# Editing an antibody Fv against BolA-like protein 1

The target is BolA-like protein 1 from the *Colletotrichum spaethianum* species complex; the sequence used may be a single domain of it.

Target sequence: MSSATPVEDAIRTKVTAAFSPTTLEIYNDSHLHSHHKAMAGSTSKETHFRLVITSEAFKSKMQSARHRMVYALLREEMAREGGIHALQLKTLTPEEEERQKAKKAAEAQSSEDSA

The site follows a target helix from Arg12 to Phe19, through a loop at Ser20 and Pro21, into a strand from Thr22 to Leu24. Glu56, Ala57, Met69, Ala72 and Leu73, all in helices, complete it.

The binder is an antibody Fv with heavy (HC) and light (LC) chains, each numbered sequentially rather than by an antibody scheme.

Starting design: VH: QVQLQQSGPGLVKPSGTLSLTCAVSGASITNIVILSWVRQSPGRGLEWIGGIIYGGITVYSPSLKSRVTMSVDQPKNQFSLHLTSVTAADTAVYYCARRYGGKDYWGQGTLVTVSS VL: DIQLTQSPSSLSVSVGDRVTITCRASQAIDFLLAWYQQKPGKAPKLLLYAISNLHSGVPSRFSGSGSGTDFTLTISSLQPEDFATYYCQHRFFEWFFGGGTKVEIK

All structures and binding effects here are computed, and would need testing by experiment. Each mutant is compared with the baseline, the best design up to that point.

## HC Y100Q + LC N53D

The HC Y100Q + LC N53D form of the binder is predicted to grip the target far less tightly. In the baseline, HC Tyr100 of CDR-H3 rests against target Thr22 and hydrogen-bonds to its backbone. LC Asn53 of CDR-L2 only grazes target Glu56, Ala57, Lys59 and Lys61.

Glutamine gives up the aromatic ring, and aspartate brings negative charge near both acidic and basic residues. The mutant cannot be placed reliably on the target, and either edit could be responsible.

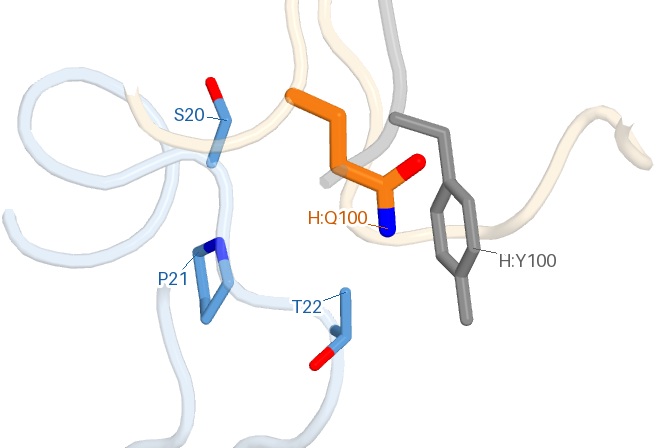
HC Y100Q beside target Ser20, Pro21 and Thr22, with the old side chain in gray, the new one in orange and the target's residues in blue. The close-ups each come from a single predicted structure, whose polar contacts are dashed; the text counts only contacts that most of the models share.

## LC F92Y

Introduced into the baseline, LC F92Y produces a predicted loss in binding. LC Phe92 of CDR-L3 lies against target Lys14, Ala17, Ala18 and Leu73, a largely nonpolar patch. Tyrosine adds a hydroxyl, which is costly to bury without a hydrogen-bond partner. That may explain the loss, although the mutant's position is too uncertain to tell.

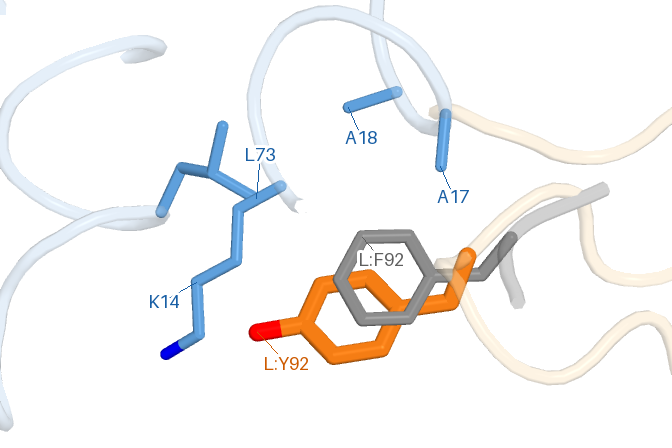
LC F92Y with target Lys14, Ala17, Ala18 and Leu73.

## LC N53Y

Of the baseline and the LC N53Y mutant, the better predicted binder is the baseline. Where LC Asn53 brushes target Glu56, Ala57, Lys59 and Lys61, tyrosine settles against Lys59. This firmer contact does not account for the loss, though a bulky ring may be ill suited to such a charged surface.

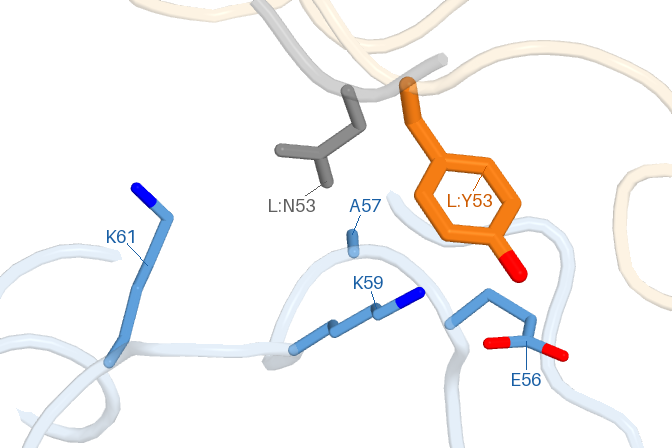
LC N53Y with target Glu56, Ala57, Lys59 and Lys61.

## HC I32L

The prediction is that HC I32L greatly strengthens binding. HC Ile32 of CDR-H1 only skims target Thr16, Pro21, Thr22 and Leu24, whereas leucine packs along Pro21, Thr22, Thr23 and Leu24.

The two side chains are isomers, so the difference lies in shape. Leucine branches one carbon farther from the backbone, which probably lets its methyl groups meet the target's loop and strand more closely. This mutant becomes the baseline.

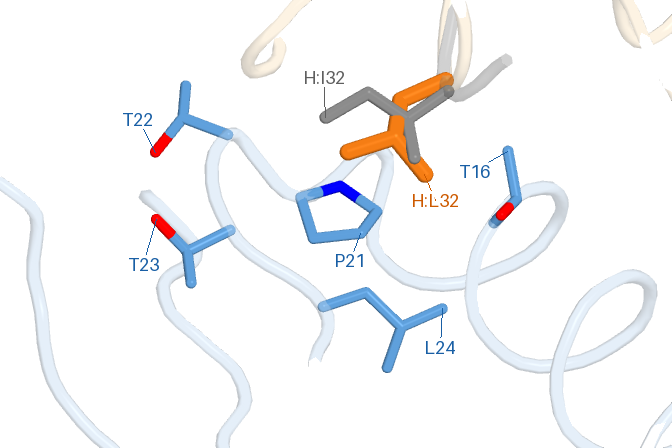
HC I32L with target Thr16, Pro21, Thr22, Thr23 and Leu24.

## LC F92Y, revisited

When LC F92Y is introduced into the new baseline, the modelled complex is much weaker. Tyrosine keeps the phenylalanine's contacts with target Lys14, Ala17, Ala18 and Leu73, but HC Ile53 loses its packing on target Ala17. The hydroxyl may be poorly accommodated or may nudge the binder out of place. Touching the same residues does not guarantee the same fit.

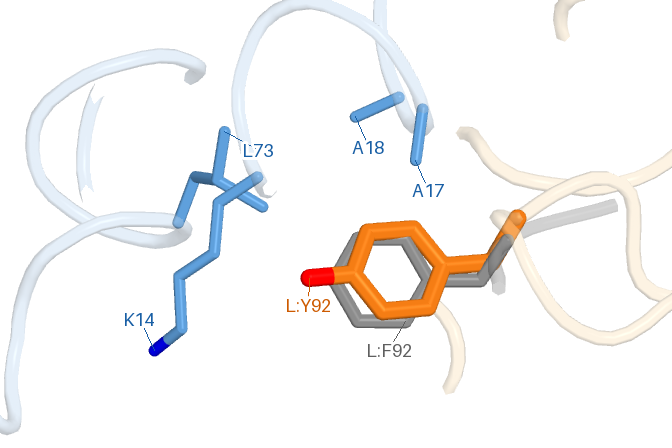
LC F92Y shown against target Lys14, Ala17, Ala18 and Leu73.

## HC I53Y

The HC I53Y mutant is expected to hold the target far less tightly. HC Ile53 of CDR-H2 sits on the target helix at Thr13, Thr16 and Ala17, while tyrosine finds no stable contact. Neighboring HC Tyr54 gains packing and a hydrogen bond with target Arg12, evidently too little to compensate. A compact aliphatic group seems to fit these small residues better than a long, flat ring.

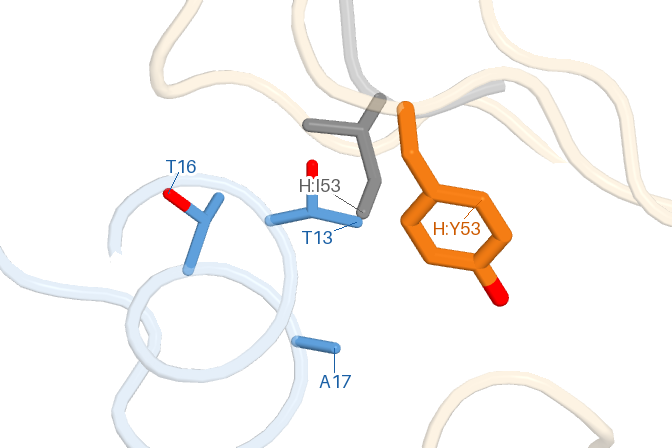
HC I53Y with target Thr13, Thr16 and Ala17.

## HC G101N

HC G101N brings a large loss in predicted binding. HC Gly101 of CDR-H3 hydrogen-bonds through its backbone to target Ser20. Asparagine preserves this bonding and adds packing on target Thr22. Elsewhere, target Ala17 exchanges HC Ile53 for HC Ile34 as a partner, and HC Tyr54 gains contact with target Arg12.

These contacts do not explain so large a loss. Possibly the loop needs glycine's small size or backbone freedom to approach without strain.

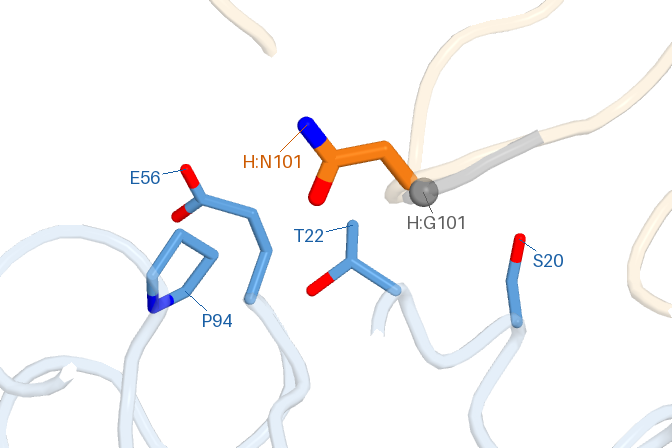
HC G101N with target Ser20, Thr22, Glu56 and Pro94.

## HC G102S + LC N53R

Between the baseline and the HC G102S + LC N53R mutant, the prediction favors the baseline by a wide margin. HC Gly102 makes a backbone hydrogen bond to target Ser20, and LC Asn53 lightly touches target Glu56, Ala57 and Lys59.

No dependable binding arrangement emerges for the mutant. Serine could crowd the loop, or arginine could be repelled by nearby target lysines, but their effects cannot be separated.

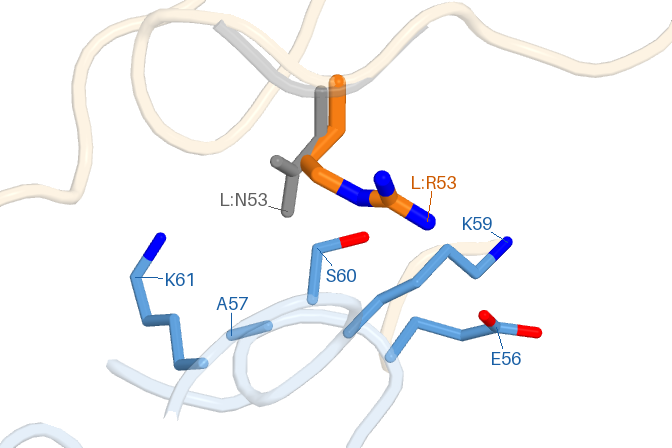
LC N53R, with the mutant laid onto the earlier design's pose, near target Glu56, Ala57, Lys59, Ser60 and Lys61.

## HC R99K

HC R99K is predicted to weaken binding. Arginine and lysine are both positive, and both pack on target Ser20 from CDR-H3. As with HC G101N, target Ala17 passes from HC Ile53 to HC Ile34, and HC Tyr54 picks up target Arg12. The local contact offers no explanation, but the shifts suggest that arginine helps set how the heavy chain sits.

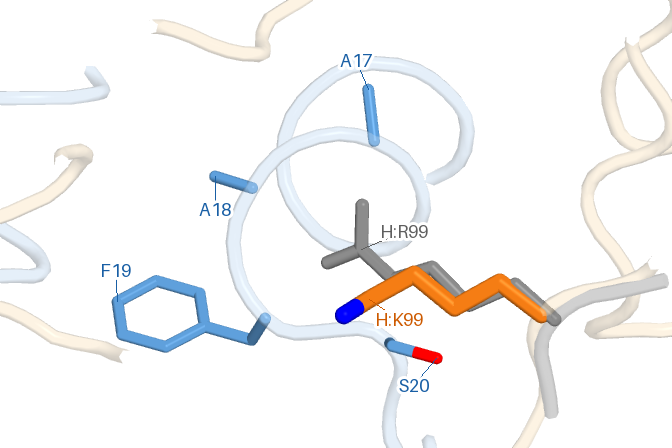
HC R99K with target Ala17, Ala18, Phe19 and Ser20.

## LC L32H + LC F92Y

With LC L32H + LC F92Y, the computed complex is weaker. Histidine retains the contact that LC Leu32 of CDR-L1 makes with target Ala18. LC Tyr92 keeps target Ala17, Ala18 and Leu73 but loses Lys14, and HC Ile53 again leaves target Ala17.

Both edits add polarity to a nonpolar patch. Since LC F92Y is already unfavorable alone, the result says little about histidine.

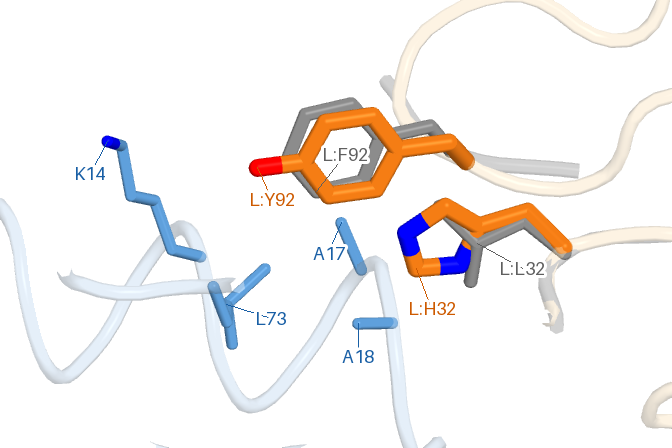
LC F92Y and LC L32H with target Lys14, Ala17, Ala18 and Leu73.

## LC F31L + LC Y49I

The LC F31L + LC Y49I form is predicted to bind less tightly. LC Phe31 of CDR-L1 spans target Ala18, Phe19 and Met69; leucine keeps Met69 and reaches Lys61, but loses the other two. At LC framework position 49, tyrosine and isoleucine both touch target Glu56. The poorer coverage of Ala18 and Phe19 is a plausible cause, although neither edit is tested alone.

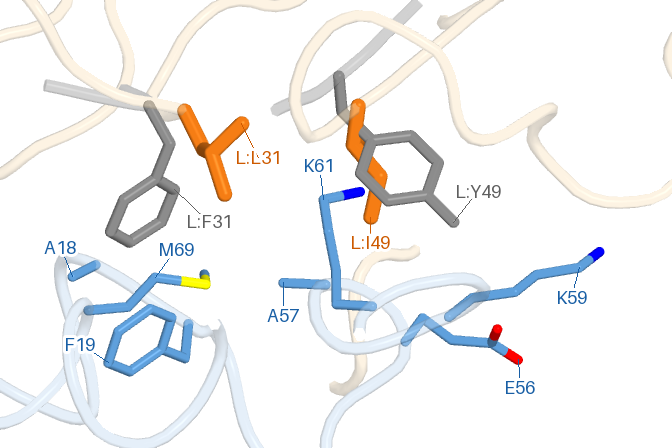
LC F31L and LC Y49I with target Ala18, Phe19, Glu56, Ala57, Lys59, Lys61 and Met69.

## LC D30E + LC F93L

Added to the baseline, LC D30E + LC F93L yields a gain in predicted binding. At LC position 30 in CDR-L1, aspartate and the longer glutamate both merely graze target Ala72. LC Phe93 of CDR-L3 packs on target Thr13, Lys14 and Ala17, whereas leucine only brushes Thr13 and Ala17.

Contact diminishes, so it does not explain the gain. The smaller leucine might let neighboring residues settle better, but neither edit can be credited individually. Both are carried into the new baseline.

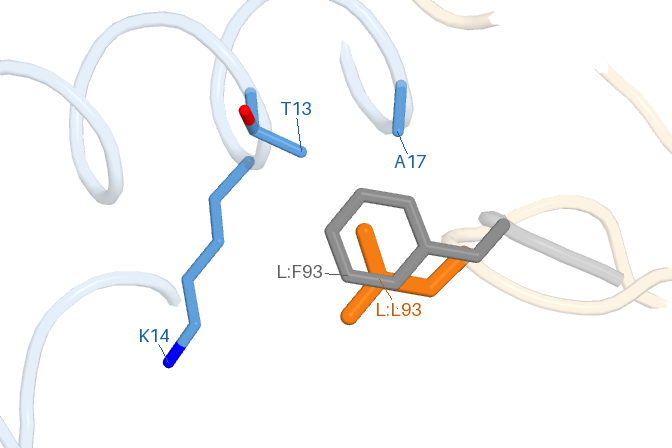
LC F93L with target Thr13, Lys14 and Ala17.

## HC I57P + LC F92K

Compared with the HC I57P + LC F92K mutant, the baseline is the better predicted binder. Proline keeps the contact of HC Ile57 with target Thr13, though it may constrain CDR-H2. Lysine gives up all the packing of LC Phe92 and puts a positive charge close to target Lys14. Lost packing and repulsion are the likelier causes, but proline may contribute.

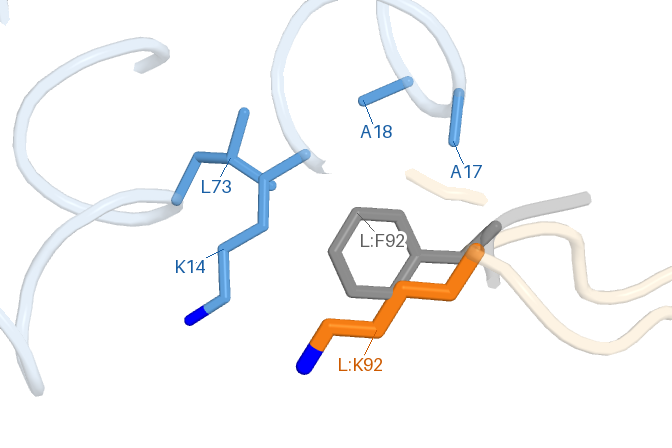
LC F92K with target Lys14, Ala17, Ala18 and Leu73.

## LC F92D

LC F92D is expected to weaken binding greatly. Aspartate scarcely reaches target Ala17 and Leu73, and forms no salt bridge with target Lys14. New packing by LC Glu30 on target Ala72 and LC Leu93 on target Thr13 does not make up for the missing ring. Taken with the tyrosine and lysine results, this suggests that the patch prefers a large, wholly nonpolar side chain.

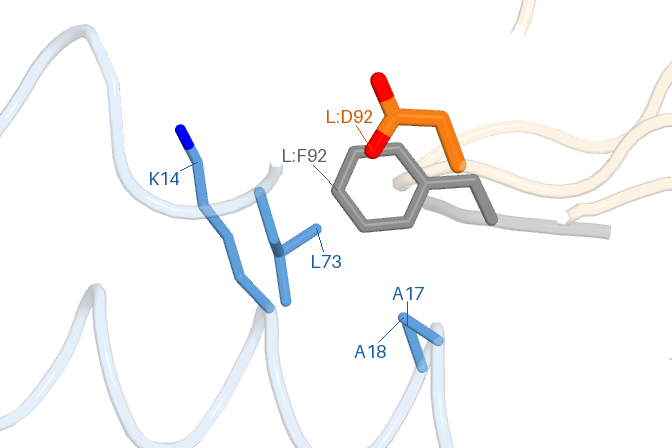
LC F92D with target Lys14, Ala17, Ala18 and Leu73.

## HC Y54L

When HC Y54L is introduced, the modelled complex is about as tight as before. HC Tyr54 of CDR-H2 packs on target Arg12 and Thr16; leucine keeps both and adds Thr13. Nonpolar bulk appears sufficient here, without a ring or hydroxyl. With no clear gain, the baseline keeps tyrosine.

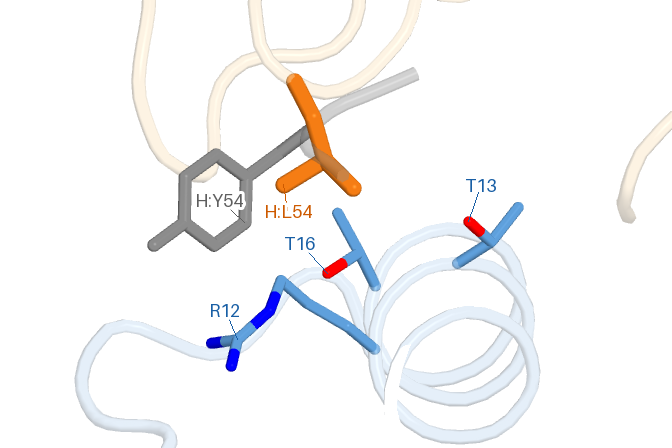
HC Y54L with target Arg12, Thr13 and Thr16.

## The final design

The best design carries HC I32L + LC D30E + LC F93L. Its interface is modelled with confidence, and it is predicted to bind far more tightly than the starting Fv.

Final design: VH: QVQLQQSGPGLVKPSGTLSLTCAVSGASITNLVILSWVRQSPGRGLEWIGGIIYGGITVYSPSLKSRVTMSVDQPKNQFSLHLTSVTAADTAVYYCARRYGGKDYWGQGTLVTVSS VL: DIQLTQSPSSLSVSVGDRVTITCRASQAIEFLLAWYQQKPGKAPKLLLYAISNLHSGVPSRFSGSGSGTDFTLTISSLQPEDFATYYCQHRFLEWFFGGGTKVEIK

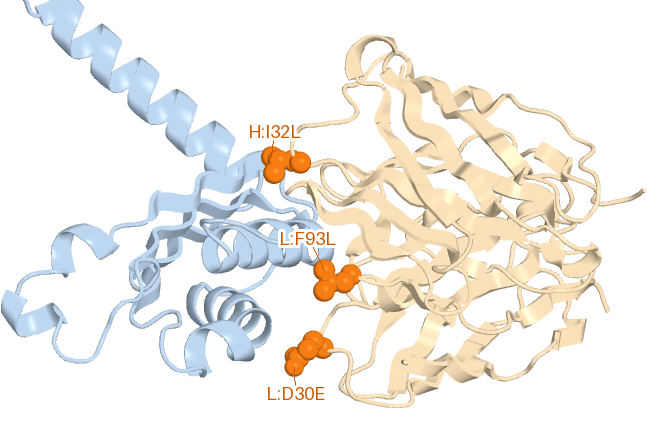
The whole final complex, with the target in pale blue, the binder in pale orange and the side chains that differ from the start as orange spheres.

## What the target wants from a binder

The predictions favor closely fitted nonpolar side chains along the site. Leucine at HC 32 covers target Pro21 to Leu24, and isoleucine at HC 53 fits target Thr13, Thr16 and Ala17. Phenylalanine at LC 92 suits target Lys14, Ala17, Ala18 and Leu73. HC 54 accepts either tyrosine or leucine, while LC Glu30 and LC Leu93 are favored as a pair.

At target Ser20, the predictions favor arginine at HC 99 and backbone hydrogen bonds from glycine at HC 101. LC Asn53, which hydrogen-bonds to the backbone of target Glu56 in the final model, is also best retained. HC Tyr100, HC Gly102, LC Phe31 and LC Tyr49 appear worth keeping, though they are changed only in double mutants.

The edits to avoid, by these predictions, are a hydroxyl or charge at LC 92, tyrosine at HC 53 or LC 53, asparagine at HC 101 and lysine at HC 99. Throughout, side-chain shape seems to matter more than the number of residues touched.